# Designing a nanobody against a DUF1841 family protein

A lone tryptophan stands out among the leucines, valines, methionines and charged side chains of this binding site. The site is formed by helices and loops of the target, a DUF1841 family protein from Planctomycetota, and the sequence shown may be just one domain of it.

Target sequence: MTKKRRHNEKLSEDDALQLVLKSHPEWRRQWERGTLPDEMLGEDGEPMSPHMHLQIHVVVERQLADDEPKGVVAVARELEQLGVSKHEVRHAIGRAVANQLWKLMHELREFDVDEYMAELREIVKSYQ

Starting nanobody (VHH): EVQLVESGGGLVQAGGSLRLSCVASGISPLSLVLAWYRQPPGNERDWVATIVDGKANYADSVKGRFTVSRDNAKNTLYLQMNSLEPEDTATYYCWDFFRRIWGQGTLVTVSS

A model of the two together, with the target as the first chain:
Amino acid sequence: MTKKRRHNEKLSEDDALQLVLKSHPEWRRQWERGTLPDEMLGEDGEPMSPHMHLQIHVVVERQLADDEPKGVVAVARELEQLGVSKHEVRHAIGRAVANQLWKLMHELREFDVDEYMAELREIVKSYQ
Amino acid sequence: EVQLVESGGGLVQAGGSLRLSCVASGISPLSLVLAWYRQPPGNERDWVATIVDGKANYADSVKGRFTVSRDNAKNTLYLQMNSLEPEDTATYYCWDFFRRIWGQGTLVTVSS
Repeated sequence: MTKKRRHNEKLSEDDALQLVLKSHPEWRRQWERGTLPDEMLGEDGEPMSPHMHLQIHVVVERQLADDEPKGVVAVARELEQLGVSKHEVRHAIGRAVANQLWKLMHELREFDVDEYMAELREIVKSYQ
Repeated sequence: EVQLVESGGGLVQAGGSLRLSCVASGISPLSLVLAWYRQPPGNERDWVATIVDGKANYADSVKGRFTVSRDNAKNTLYLQMNSLEPEDTATYYCWDFFRRIWGQGTLVTVSS
């Protein structure tokens, strides 16, 4: 009955990782044993890093838990109202995170929050 | 809370070498995306090198002279700087991309 509200409590990276591993059961056992490979084939047949995938998901979980950057929860809510599953919402946001990494690698730019939020708004528009 | 602390800076003559270290503290492992930046006196911060899951990329001005590496067991990022020139004089910062945090910086001064 007297459950305390924890408005300001941030989701720890470890707690976020546990949530992500629950949604990636194929990798959970490998991660726990220390046998998760450095590279594997993705669903599109291209090489991918499962460790990078997990870290991007951890970032997304923390953003959604903390609404940081501010407005990311609103993006997720809008996508869900448009019929996008929670799983697909996380992957859509994760693609925007990955795009910021691409810009660091190829355009020598650090993470640009305003540009990132603008990209998230374009994702919402693409489902409308 | 994760903190980044750089060390290894100092005064070196042109043509010399230095190895910088960036130590990550806290309970979380190093981010898979780390970078070195530098800020010359009176100028903006410039990108030097990035390491993404073991693969490194370098600014053209340092390519072939600088090598970035990481030791995950020690939560440490390294920058090996060879063939230093006066234009390499700057405060060097390490940076964690996903956490969006900077270290405090270490000063490198290259004299003629």

Every structure and binding effect described here is predicted by computation, not measured. Residues are numbered sequentially along each chain, not by an antibody scheme. Each design adds a mutation to the parent, meaning the best design so far, and is compared with it.

## 1. Arg100 to Gln

What happens when a positive charge in the binder's CDR3 loop gives way to a neutral amide?

Result: Arg100 to Gln scores about level with the parent, which is kept. The arginine forms a salt bridge with target Glu68 and rests against target Phe111. Glutamine gives up the bridge but keeps the Phe111 contact, while binder Arg99 adds packing against target Glu13. The bridge appears dispensable, perhaps because water competes well for charges at a protein surface.

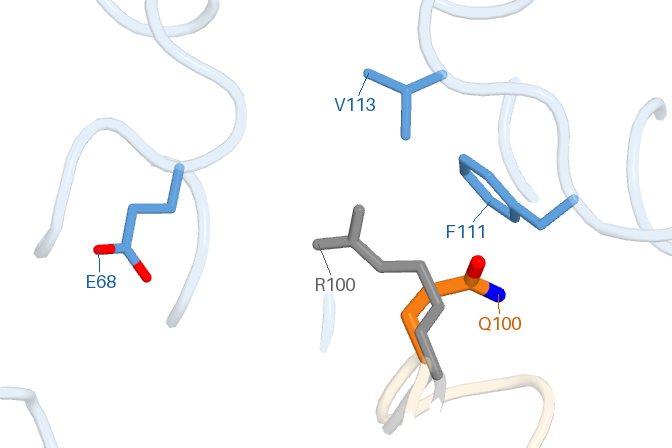
Arg100 to Gln near target Glu68, Phe111 and Val113, with the old side chain gray, the new one orange and target residues blue. In every panel, a dashed line is a polar contact in that particular model; the text goes by what most predictions agree on, which may be fewer bonds.

## 2. Phe98 to Val

How does a small, branched side chain compare with an aromatic ring at this CDR3 position?

Result: With Phe98 to Val, predicted affinity is far lower. The parent's ring nestles among target Met52, Gln55, Ile56, Val59 and Val97, a largely hydrophobic pocket. The mutant cannot be placed reliably, so its contacts are unknown. Valine is also hydrophobic, but probably too short to fill the space.

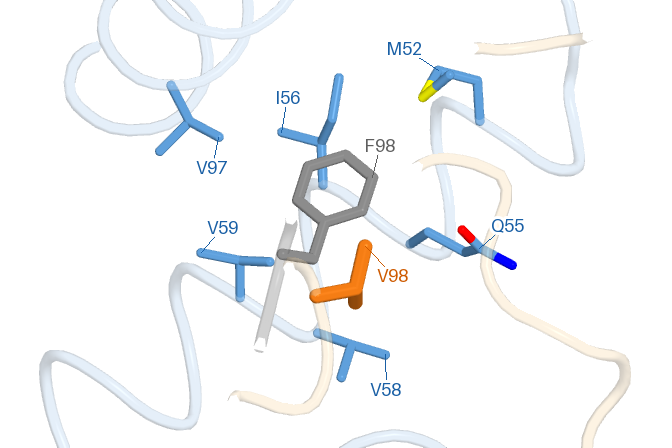
Phe98 to Val with target Met52, Gln55, Ile56, Val58, Val59 and Val97.

## 3. Arg100 to Trp

What does a large aromatic side chain do at binder position 100?

Result: Arg100 to Trp is inferior by the score. Tryptophan still lies against target Phe111, but the salt bridge to Glu68 goes, and binder Phe98 loses touch with target Val97. Glutamine drops the same bridge without penalty, so the likelier cause is a bulky, rigid ring disturbing how CDR3 sits.

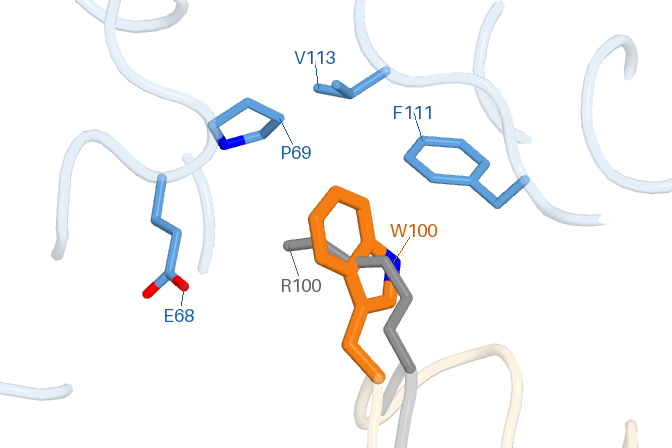
Arg100 to Trp with target Glu68, Pro69, Phe111 and Val113.

## 4. Phe98 to Glu

What follows from placing an acidic side chain at binder position 98?

Result: The predicted effect of Phe98 to Glu is strongly negative. No dependable binding arrangement emerges to replace the ring's contacts with target Met52, Ile56 and their neighbours. Burying a carboxylate means stripping away its water, and this pocket seems to offer no positive charge in return.

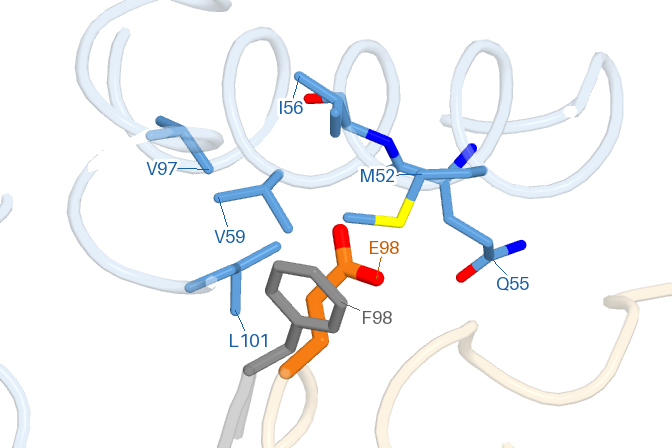
Phe98 to Glu with target Met52, Gln55, Ile56, Val59, Val97 and Leu101.

## 5. Phe97 to Leu

How does leucine compare with the other phenylalanine of CDR3?

Result: Phe97 to Leu scores far below the parent. The original ring sits against target Gln100, Leu101, Leu104 and Phe111, whereas the mutant's position on the target is uncertain. The swap keeps the side chain hydrophobic, which suggests that this patch also needs the size or flat face of the ring.

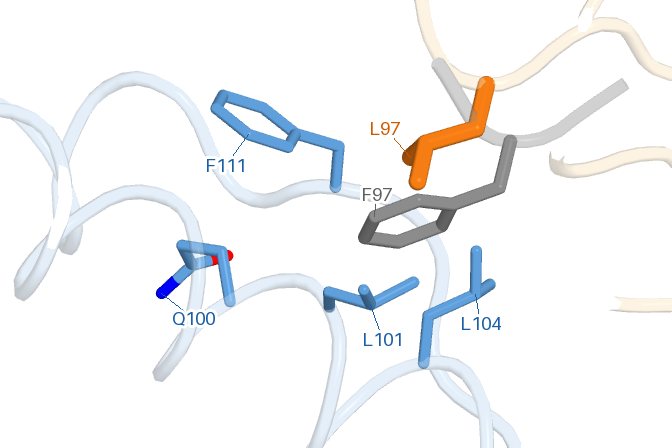
Phe97 to Leu with target Gln100, Leu101, Leu104 and Phe111.

## 6. Ser28 to Lys

What does a positive charge in CDR1 do near the target's acidic residues?

Result: Ser28 to Lys leaves predicted affinity essentially unchanged, and the parent stays. Serine only grazes target Glu13, and lysine just brushes target Asp14. No salt bridge forms, so an opposite charge nearby does not in itself secure an interaction.

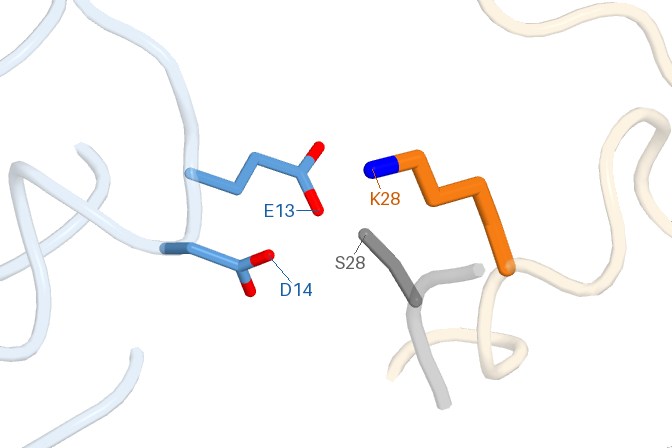
Ser28 to Lys with target Glu13 and Asp14.

## 7. Leu32 to Tyr

What changes when a CDR1 leucine becomes a ring bearing a hydroxyl?

Result: Predicted affinity is lower for Leu32 to Tyr. Both residues contact target His51, Met52 and Gln55 and make a backbone hydrogen bond to Gln55, and tyrosine adds a hydrogen bond to His51. These contacts do not explain the decline. The larger ring may fit less comfortably, or its new bond may not repay the loss of water around the hydroxyl.

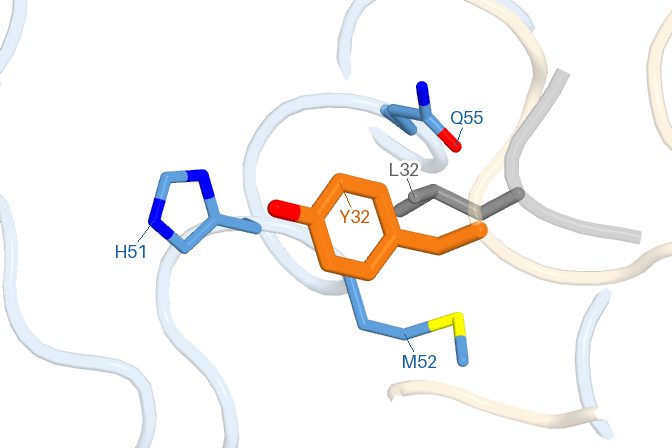
Leu32 to Tyr with target His51, Met52 and Gln55.

## 8. Trp95 to Asp

How does the design fare with a small acid at the start of CDR3?

Result: Trp95 to Asp is far inferior by the score. Tryptophan leans on target Leu104 and Glu110, while the mutant yields no trustworthy complex. Aspartate removes a broad nonpolar surface and could bring negative charge close to Glu110. It might also unsettle the base of the loop, and this one mutation cannot separate those causes.

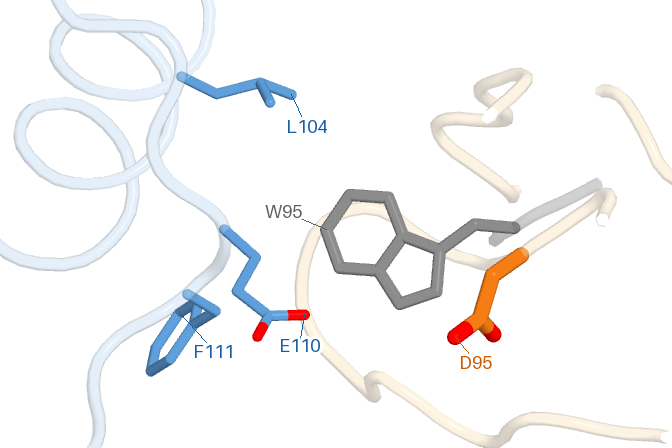
Trp95 to Asp, with the variant laid onto the parent's pose beside target Leu104, Glu110 and Phe111.

## 9. Arg99 to Pro

What is the effect of a proline directly after the two CDR3 phenylalanines?

Result: Arg99 to Pro has a large negative predicted effect. Arginine makes a salt bridge with target Glu13, and the proline design has no reliable placement. Proline both removes the charge and restricts the backbone next to binder Phe98, so the loss cannot be pinned on the bridge alone.

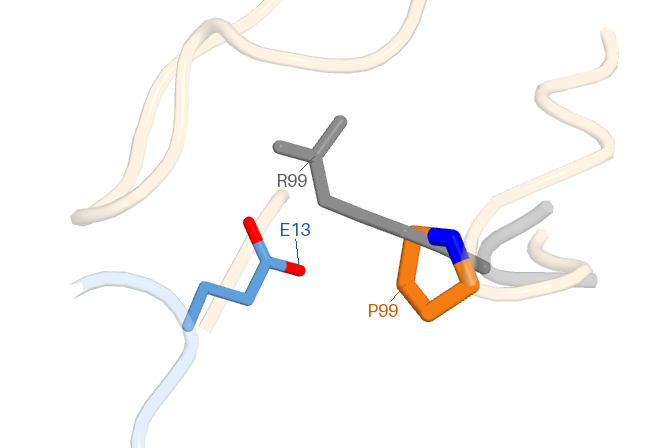
Arg99 to Pro, with the variant laid onto the parent's pose beside target Glu13.

## 10. Ala56 to Leu

What does a larger hydrophobic side chain do at this CDR2 position?

Result: Ala56 to Leu is superior by the score and becomes the new parent. Neither residue makes a consistent contact with the target, although nearby binder Asp53 now presses against target Met52. Direct contacts therefore do not account for the gain. Leucine may act indirectly, by adjusting how CDR2 lies.

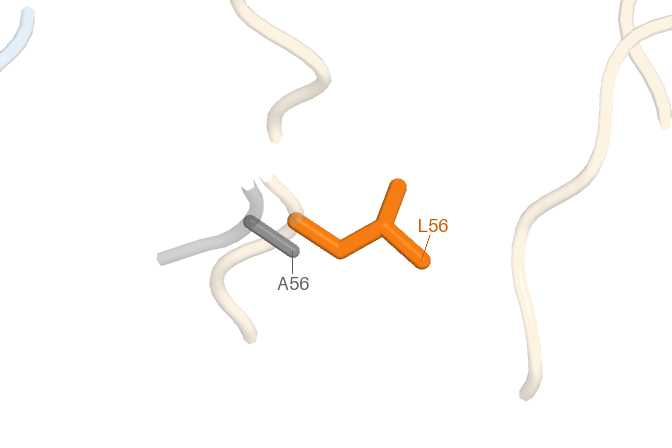
Ala56 to Leu, with no target residue close enough to be drawn.

## 11. Asp53 to His

How does an imidazole ring compare with a carboxylate in CDR2?

Result: Asp53 to His ties roughly with the parent by the score and is not carried forward. Aspartate hydrogen-bonds to target Ser49 and touches Met52, whereas histidine lies against target His51. In CDR1, binder Pro29 and Leu30 now meet target Trp31, and Leu30 gains a backbone hydrogen bond to target Gln55. The gains and losses may simply cancel.

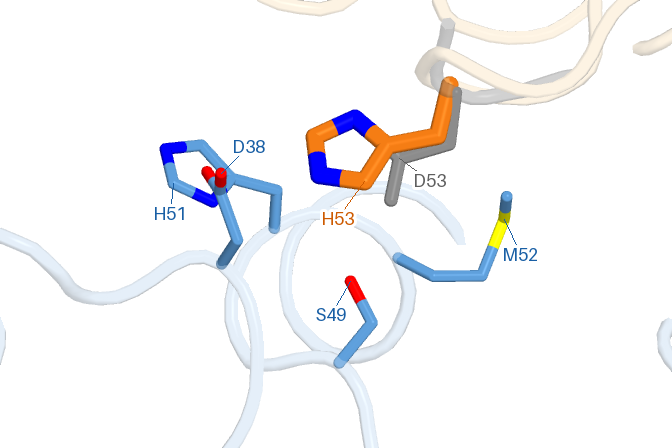
Asp53 to His with target Asp38, Ser49, His51 and Met52.

## 12. Phe98 to Tyr

What difference does one hydroxyl make on the ring at binder position 98?

Result: Phe98 to Tyr scores below the parent. Tyrosine keeps the contacts with target Gln55, Ile56, Val59 and Val97 but loses Met52, and binder Arg99 ends up near the like-charged target Arg62. The hydroxyl probably suits the nonpolar pocket poorly and shifts the loop. The penalty is milder than with valine or glutamate, consistent with the ring doing much of the work.

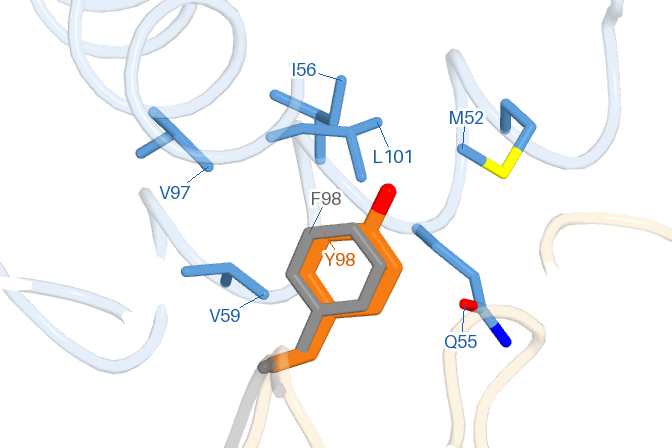
Phe98 to Tyr with target Met52, Gln55, Ile56, Val59, Val97 and Leu101.

## 13. Arg100 to Pro

How does the design respond to a proline at binder position 100?

Result: Arg100 to Pro gives a much lower predicted affinity. In the current parent, arginine pairs with target Glu68 and lies against Phe111 and Val113, but proline holds no lasting contact. Binder Phe98 also loses target Val97, although binder Val52 gains target Leu101. Since glutamine is tolerated, lost packing and a constrained backbone are more plausible causes than lost charge.

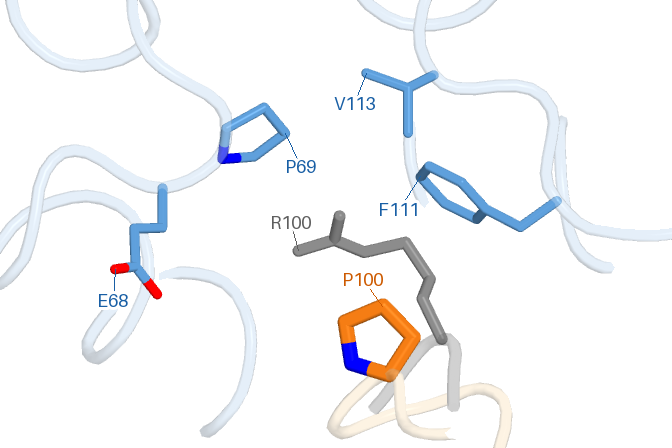
Arg100 to Pro with target Glu68, Pro69, Phe111 and Val113.

## 14. Ser28 to Thr

What does an extra methyl group do at this CDR1 position?

Result: The predicted effect of Ser28 to Thr is neutral, so the parent is retained. Threonine, like serine, only skims target Glu13, and a new contact between binder Val52 and target Leu101 brings no clear benefit. Together with the lysine design, this suggests that the side chain here contributes little.

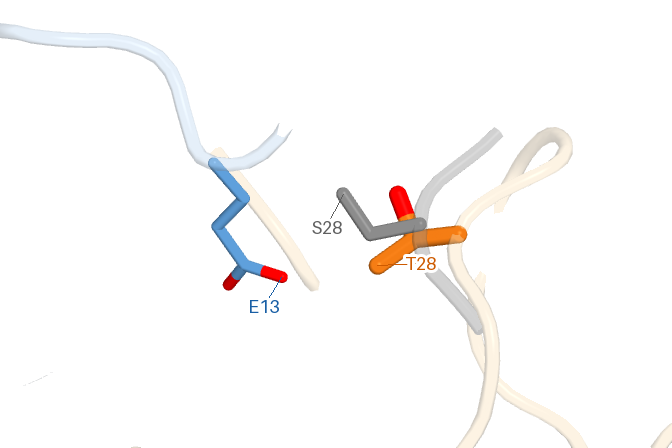
Ser28 to Thr with target Glu13.

## 15. Phe97 to Ala

What happens when the side chain at binder position 97 shrinks to a methyl group?

Result: Phe97 to Ala is markedly inferior by the score. Alanine loses target Gln100 and makes only glancing contact with Leu101, Leu104 and Phe111. Binder Phe98 picks up target Leu101, while binder Arg100 lets go of target Val113. As with leucine, a smaller side chain seems unable to cover the surface that the ring occupies.

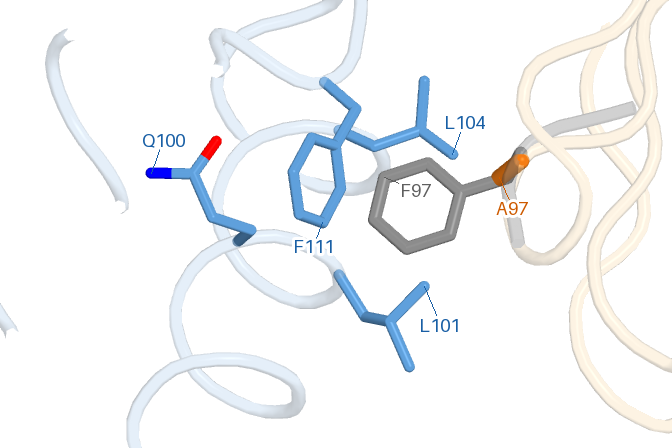
Phe97 to Ala with target Gln100, Leu101, Leu104 and Phe111.

## 16. Pro29 to Tyr

What follows when a CDR1 proline becomes a large aromatic residue?

Result: Pro29 to Tyr scores far above the parent and is kept. Proline has no stable contact with the target, whereas tyrosine settles against target Glu13, Trp31, Gln55 and Val58. Binder Ser28 now contacts Glu13 and hydrogen-bonds to it through the backbone, and binder Leu30 makes a backbone hydrogen bond to Gln55. The ring probably covers a previously underused patch, and removing proline may also free the loop to make these bonds.

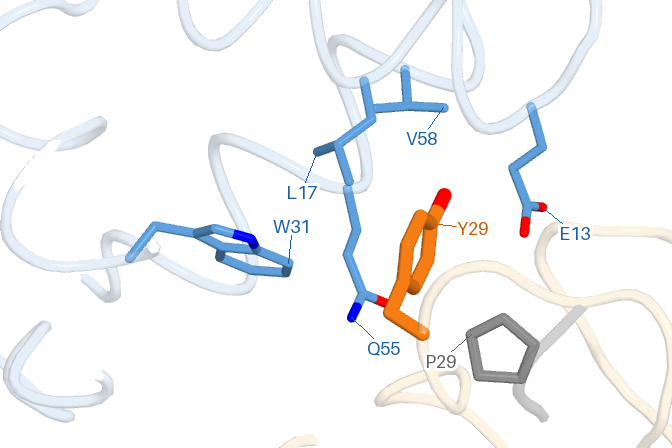
Pro29 to Tyr with target Glu13, Leu17, Trp31, Gln55 and Val58.

## The final design

The best design overall carries Ala56 to Leu and Pro29 to Tyr. Its predicted affinity is far higher than that of the starting nanobody, and its interface is modelled with confidence.

Final sequence: EVQLVESGGGLVQAGGSLRLSCVASGISYLSLVLAWYRQPPGNERDWVATIVDGKLNYADSVKGRFTVSRDNAKNTLYLQMNSLEPEDTATYYCWDFFRRIWGQGTLVTVSS

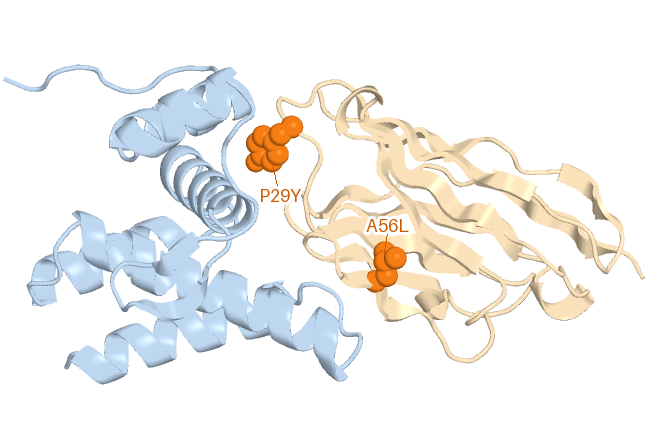
The whole final complex, with the target pale blue, the binder pale orange and the side chains that differ from the start as orange spheres.

## What this target wants from a binder

The predictions favor aromatic rings on the target's hydrophobic patches. Binder Phe97 covers the surface around target Leu101, Leu104 and Phe111, and Phe98 fills the pocket lined by Met52, Ile56, Val59 and Val97. Phenylalanine outscores every alternative tried at both positions. Binder Tyr29 extends the interface to target Trp31 and Val58, accompanied by CDR1 backbone hydrogen bonds to Glu13 and Gln55.

Around these rings, the predictions favor leucine over tyrosine at binder position 32, and leucine over alanine at 56, apparently for indirect reasons. Tryptophan is preferred to aspartate at 95, although it is not among the final design's steady contacts. Arginine at 99 retains its salt bridge with target Glu13, while position 100 accepts either arginine or glutamine against target Phe111. Positions 28 and 53 tolerate the substitutions tried.

The changes to avoid, by these predictions, are smaller side chains at binder positions 97 and 98, an acid at 95 or 98, a hydroxyl on the ring at 98, tryptophan at 100, and proline at 99 or 100.